# Minibinder substitutions against HigA

The target is killer suppression protein HigA, from the Bacteroidota/Chlorobiota group.

Target sequence: MKIDFEDKKFEKLANDDRKLDREFGKLRADKIRARLAQLRSADTLEDVRYLPGNYHELRANRKGQWACDLDQPYRLVFTSQENPIPTNEDGQYIWLRITGVEIIEVINYHKEK

Starting binder: NRKEDEEEVEALFAILKGVLSPEKYEEFKEIYKRKKAEAGHANRTSFLKWAGEAISPEDFADFMRRLRQ

Here is the predicted structure of the unmutated complex.
Amino acid sequence: MKIDFEDKKFEKLANDDRKLDREFGKLRADKIRARLAQLRSADTLEDVRYLPGNYHELRANRKGQWACDLDQPYRLVFTSQENPIPTNEDGQYIWLRITGVEIIEVINYHKEK
Amino acid sequence: NRKEDEEEVEALFAILKGVLSPEKYEEFKEIYKRKKAEAGHANRTSFLKWAGEAISPEDFADFMRRLRQ
Repeated sequence: MKIDFEDKKFEKLANDDRKLDREFGKLRADKIRARLAQLRSADTLEDVRYLPGNYHELRANRKGQWACDLDQPYRLVFTSQENPIPTNEDGQYIWLRITGVEIIEVINYHKEK
Repeated sequence: NRKEDEEEVEALFAILKGVLSPEKYEEFKEIYKRKKAEAGHANRTSFLKWAGEAISPEDFADFMRRLRQ
């Protein structure tokens, strides 16, 4: 899929291995790179459900966003480039139609409200 | 329905055979057999999870694309 970044600083880090390592440490940076490679290879957002990394939809205040695992307790949060997200007649998101994602942030799951 | 699950998995194997080389296809069949024995069952969802884990992201994307045709 196409990938863009909400934060231009994060985009620069993601495109510079030494800077990404320095910002997040090598283990977390390696995980970030692996997740971006998975997202780039997938054709649609629905397909990521089957990839290793515990890809899942978020709920409540982050409804419409997705997360996947980095090193514990960190997760990569992302969403659809298309906004609004297309819905079926029952108001359910049609992830099969999403072919681009936007990277939002790295979060610490234990500190998330 | 176990019979329905077996039919769905058989159809998924037919599609995957068109995506993978013969060697990779046989390797995945061995992985599937082991995973099914460990889980005690298999269905469409478990097949897709095990395929997404076991094969390259590029081959999995090709498989999912063909599945949608």

All structures and binding effects described here are predicted by computation, and none has been measured.

## Round 1: R68->K

Binder R68, on helix 4, forms salt bridges with target D43 and D47 and rests against target L96. With lysine in its place, predicted binding is greatly reduced, and the starting design remains the incumbent, the best design so far. The variant cannot be placed reliably on the target. Lysine keeps the charge, so arginine's longer reach and broad guanidinium group probably matter.

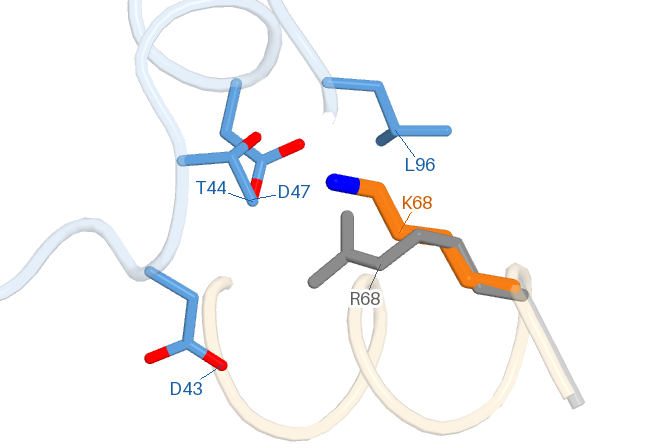
R68->K overlaid on the earlier design's pose, with the old side chain gray, the new one orange, and target D43, T44, D47 and L96 blue. Here and below, any dashes link polar atoms that lie close in one sampled model; some don't hold up in repeat predictions, and the text doesn't count them.

## Round 2: K49->Q + P57->H

Binder K49, on helix 3, hydrogen-bonds to the backbone of target R49 and lies against target Y50. Binder P57, on helix 4, grazes target S41. The pair reduces predicted binding and is dropped. No dependable model of the complex emerges, and the loss cannot be assigned to either substitution alone.

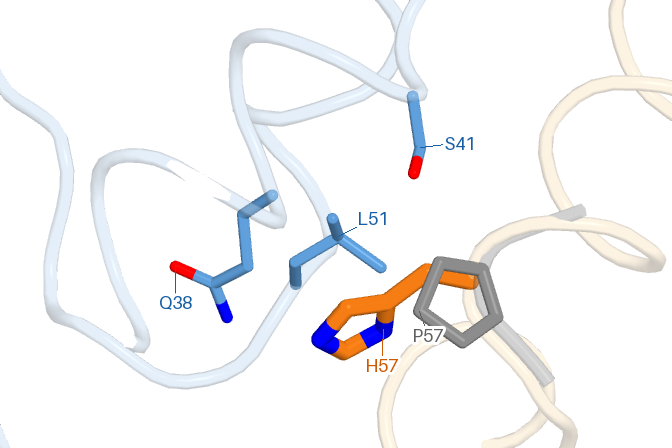
P57->H with target Q38, S41 and L51.

## Round 3: L48->A

On binder helix 3, L48 sits against target Y50. Predicted binding is reduced with alanine, so leucine stays. The variant's position on the target is uncertain, but a lone methyl group presumably covers less of the tyrosine ring than leucine does.

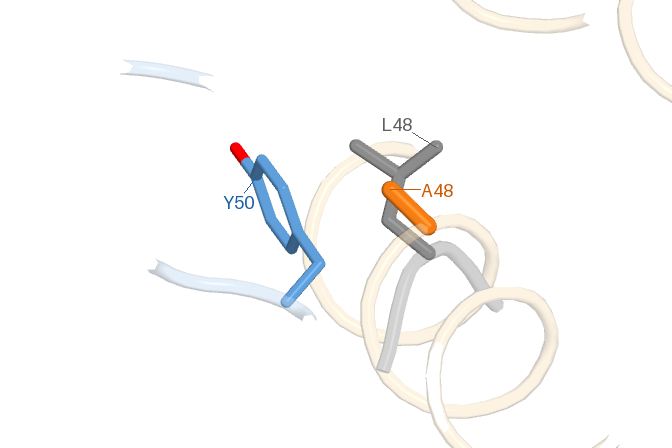
L48->A beside target Y50.

## Round 4: M64->S

Binder M64 reaches from helix 4 to press against target D47 and Y50. Serine sharply reduces predicted binding, and the incumbent stands. There is no clear bound arrangement to inspect. A short, polar side chain likely leaves empty the space that methionine fills.

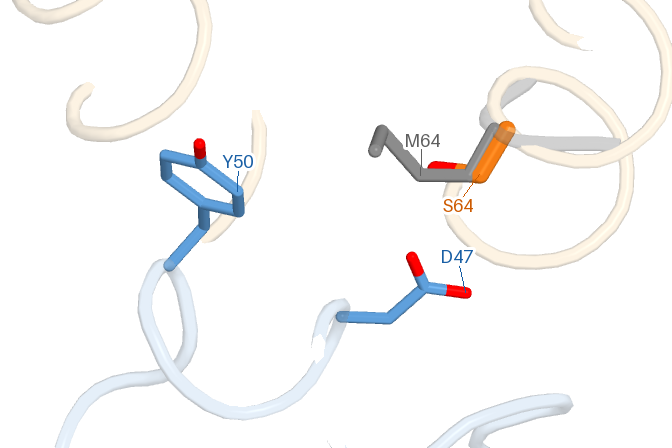
M64->S on the earlier design's pose, with target D47 and Y50.

## Round 5: K49->R

Arginine replaces the binder lysine that contacts target Y50 and the backbone of target R49. Predicted binding is essentially unchanged, and the incumbent keeps lysine. The new arginine only brushes those two target residues, while binder R68 gains a hydrogen bond to target T44. Either these changes offset each other or the lysine's contacts may contribute little.

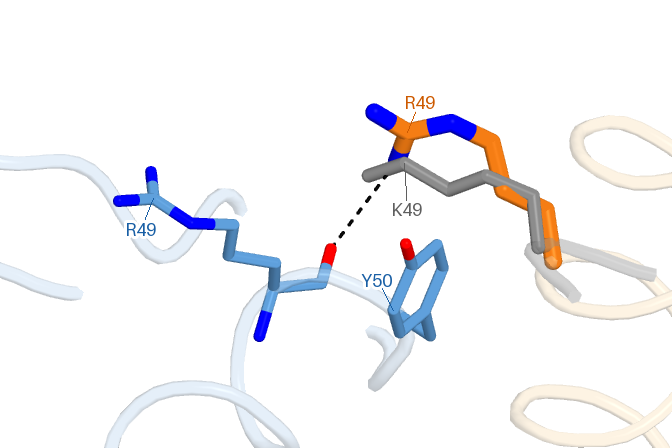
Binder K49->R with target R49 and Y50.

## Round 6: E53->A

Binder E53, on helix 3, makes only glancing contact with target Y50 and P52. Alanine improves predicted binding, and this variant becomes the incumbent. A53 touches the same residues just as lightly, so new contacts do not explain the gain. It may help to remove a negative charge from beside a largely nonpolar patch, and alanine also favors helix formation.

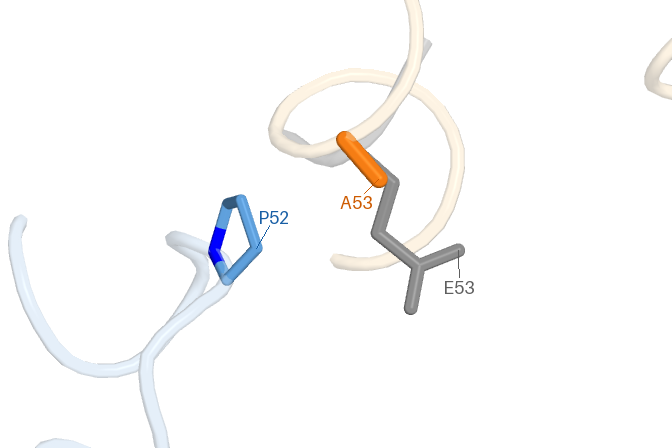
E53->A next to target P52.

## Round 7: L48->G

Binder L48, which leans on target Y50, now becomes glycine. Predicted binding is strongly reduced, and leucine is retained. The prediction settles on no trustworthy placement. Glycine removes the side chain entirely and tends to loosen helices, which could explain a heavier loss than alanine causes in round 3.

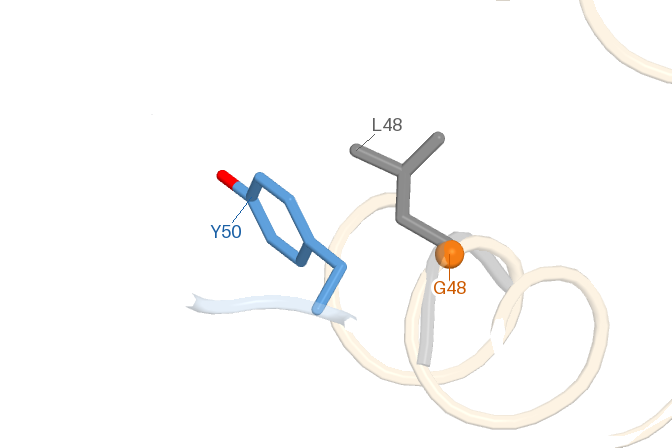
L48->G superimposed on the earlier design's pose, with target Y50.

## Round 8: A53->D

Binder A53 lies at the edge of contact with target Y50 and P52. Aspartate reduces predicted binding by a wide margin, so alanine carries forward. Although the bound geometry is unresolved, both acidic residues now trail alanine here. That suggests negative charge is unwelcome, with aspartate's poor helix propensity a possible added cost.

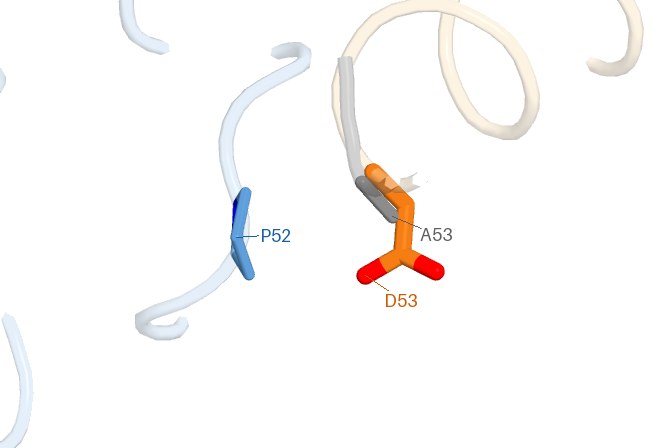
A53->D next to target P52.

## Round 9: I15->T + I55->V

Neither binder I15, on helix 1, nor binder I55, in a loop, keeps consistent contact with the target. Predicted binding is improved, and both substitutions enter the incumbent. T15 and V55 also lack lasting target contacts, so the interface offers no explanation. An effect on the binder's own packing is possible, but neither substitution can be credited separately.

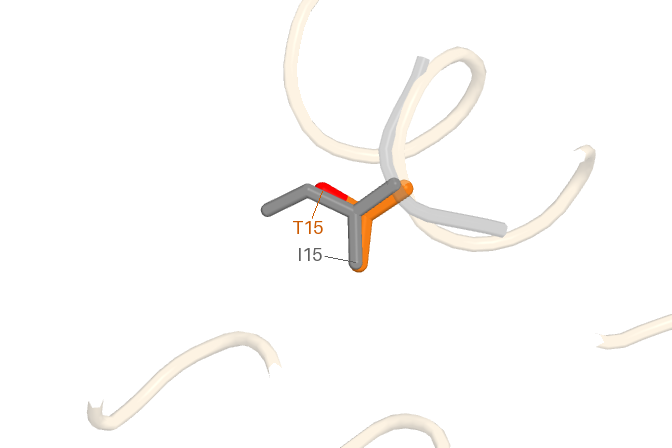
I15->T, with no target residue near enough to be drawn.

## Round 10: P57->L

In the incumbent, P57 on helix 4 rests against target Q38. Leucine greatly improves predicted binding and is carried forward. L57 keeps the Q38 contact and also fits against target A37, S41 and L51. The larger hydrophobic side chain probably fills space between the target's helix and its loop residue L51. Replacing proline may also relax the local backbone.

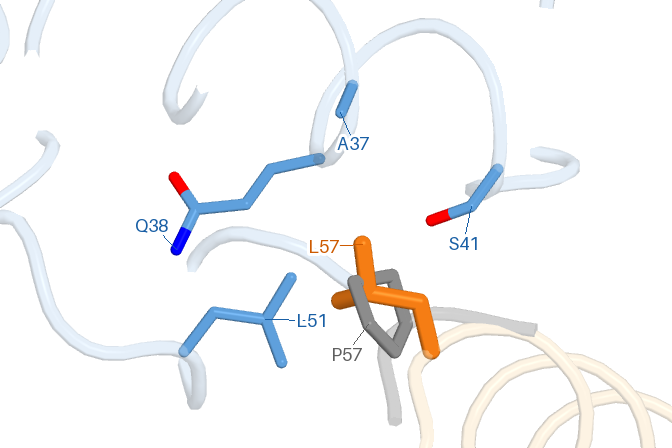
P57->L among target A37, Q38, S41 and L51.

## Round 11: M64->Q + R65->K

On binder helix 4, M64 contacts target D47 and Y50, and R65 forms a salt bridge with target D43. Together the substitutions leave predicted binding much reduced, and neither is kept. The variant has no well-defined docking position. Glutamine adds polarity at a packing site and lysine alters the reach of the charge, so either could be responsible.

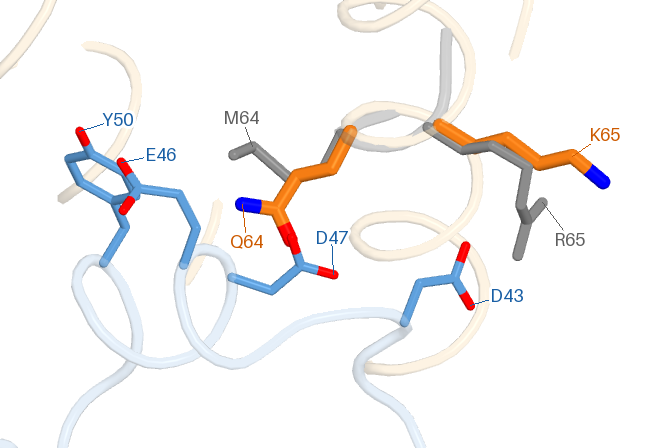
M64->Q + R65->K on the earlier design's pose, with target D43, E46, D47 and Y50.

## Round 12: K49->R + M64->L

Binder K49 and M64 both lie against target Y50, and M64 also meets target D47. Predicted binding is heavily reduced, so the incumbent holds. The binder's new arginine still contacts Y50, whereas L64 keeps D47 but loses Y50. Because K49->R alone is about neutral in an earlier background, suspicion falls on M64->L: branched leucine may lack methionine's reach.

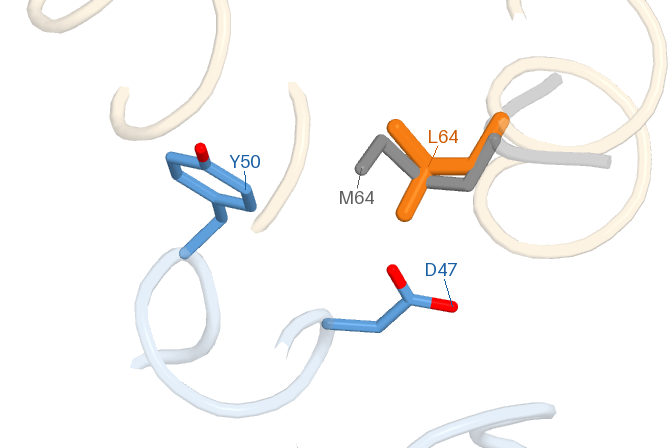
M64->L with target D47 and Y50.

## Round 13: F60->M

Binder F60, on helix 4, nestles against target Y50 and L51. Methionine brings a large reduction in predicted binding and is set aside. Its contacts cannot be read with confidence. Since both side chains are hydrophobic, the site seems to favor the flat, rigid shape of the aromatic ring.

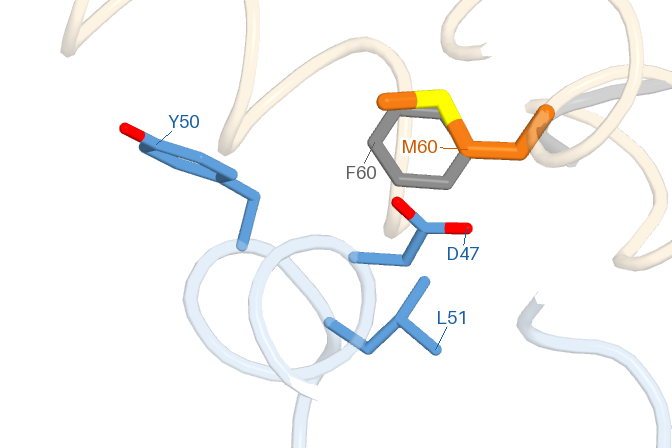
F60->M overlaid on the earlier design's pose, with target D47, Y50 and L51.

## Round 14: M64->Y

Tyrosine takes the place of binder M64, which spans target D47 and Y50. Predicted binding is severely reduced, and methionine stays. The modelled complex is too uncertain to interpret, but a bulky ring may not fit where a slender, flexible chain does. Taken with serine's result, this points to a need for a particular size and shape.

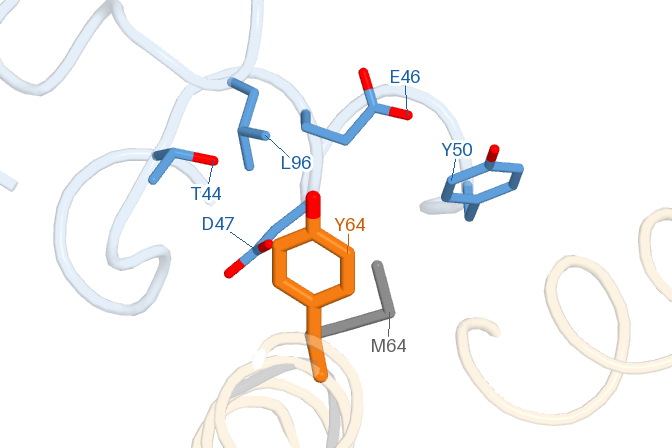
M64->Y on the earlier design's pose, with target T44, E46, D47, Y50 and L96.

## Round 15: A61->G

Binder A61, on helix 4, just skims target S41 and D43. Glycine reduces predicted binding, leaving the incumbent in place. G61 has no persistent contact with the target. The lost methyl group may matter directly, or glycine may destabilize the helix that presents much of the interface.

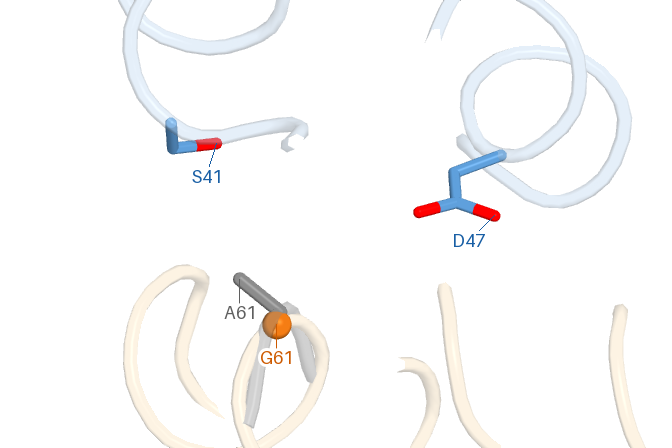
A61->G with target S41 and D47.

## Round 16: L48->R

Binder L48, in contact with target Y50, is exchanged for arginine. Predicted binding is reduced, and the substitution is not adopted. R48 still lies against Y50 and even hydrogen-bonds to it, so the contacts alone do not explain the loss. The cost of partly shielding a charge from water may outweigh the added bond.

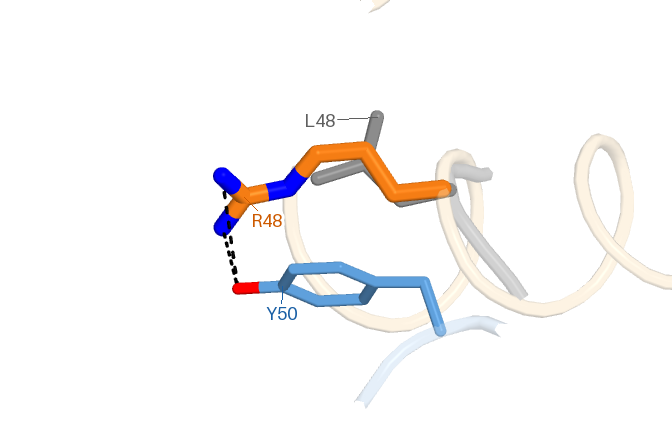
L48->R beside target Y50.

## Round 17: R65->H + R68->F

In the incumbent, R65 forms a salt bridge with target D43, and R68 forms one with target D47. Replacing both greatly reduces predicted binding, so the arginines remain. No convincing bound structure is obtained. Histidine is mostly uncharged at neutral pH and phenylalanine is nonpolar, so the two target aspartates probably lose their charged partners.

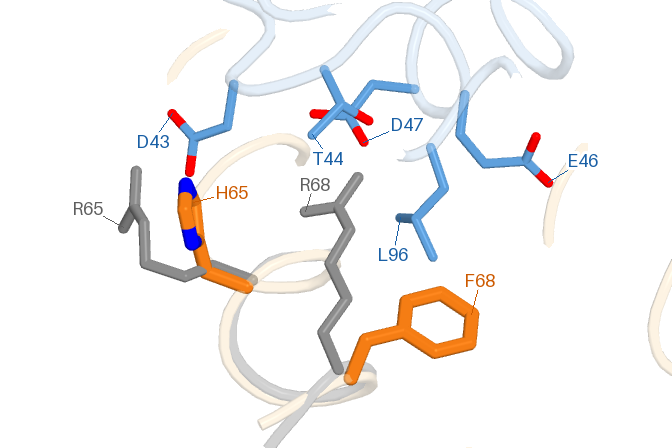
R65->H + R68->F on the earlier design's pose, with target D43, T44, E46, D47 and L96.

## Round 18: F60->P + R68->H

Binder F60 sits against target Y50 and L51, while binder R68 pairs with target D47. Predicted binding is steeply reduced, and both substitutions are discarded. How this variant would sit on the target is unclear. Proline removes the aromatic ring and may distort helix 4, and histidine likely forfeits the salt bridge, but their effects cannot be separated.

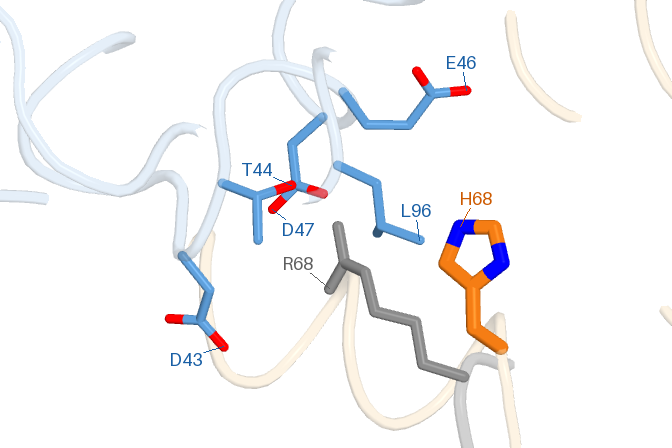
R68->H superimposed on the earlier design's pose, with target D43, T44, E46, D47 and L96.

## The resulting design: I15->T + E53->A + I55->V + P57->L

The best design overall is the incumbent from round 10. Its predicted binding is greatly improved over the start, and its interface is modelled with confidence.

Final binder: NRKEDEEEVEALFATLKGVLSPEKYEEFKEIYKRKKAEAGHANRTSFLKWAGAAVSLEDFADFMRRLRQ

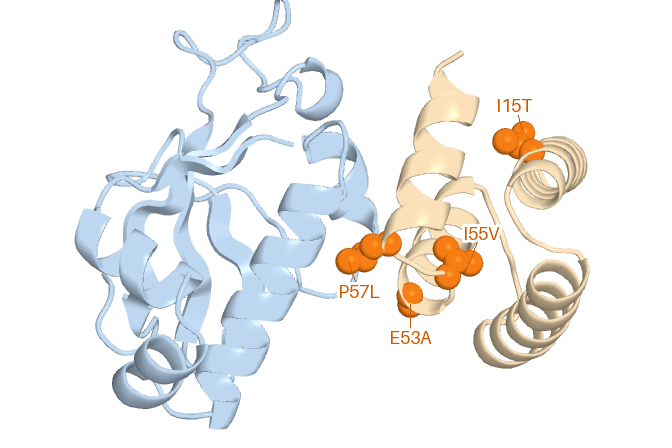
The whole final complex, with the target pale blue, the binder pale orange, and side chains that differ from the start as orange spheres.

## What HigA wants from a binder

The predictions favor well-fitted hydrophobic side chains around target Y50 and L51. On the binder, that means leucine at 48, an aromatic phenylalanine at 60, and a flexible methionine at 64 that reaches both target D47 and Y50. Leucine at 57 extends this surface to target A37, Q38 and S41 and gives the largest predicted gain. Binder position 49 also contacts Y50, and arginine there performs about like lysine when substituted alone.

Beside this patch, the predictions favor arginines at binder positions 65 and 68, paired with target D43 and D47. The evidence is firmer at 68, where even lysine is costly, since 65 changes only alongside other substitutions. Alanine is preferred at the lightly contacting binder positions 53 and 61. Binder T15 and V55 are favored as a pair, for reasons the contacts do not reveal.

The predictions argue against acidic residues at binder position 53, glycine at 48 or 61, and alanine or arginine at 48. They also warn against assuming that similar chemistry is enough at 60, 64 and 68, where the shape of the side chain appears to matter too.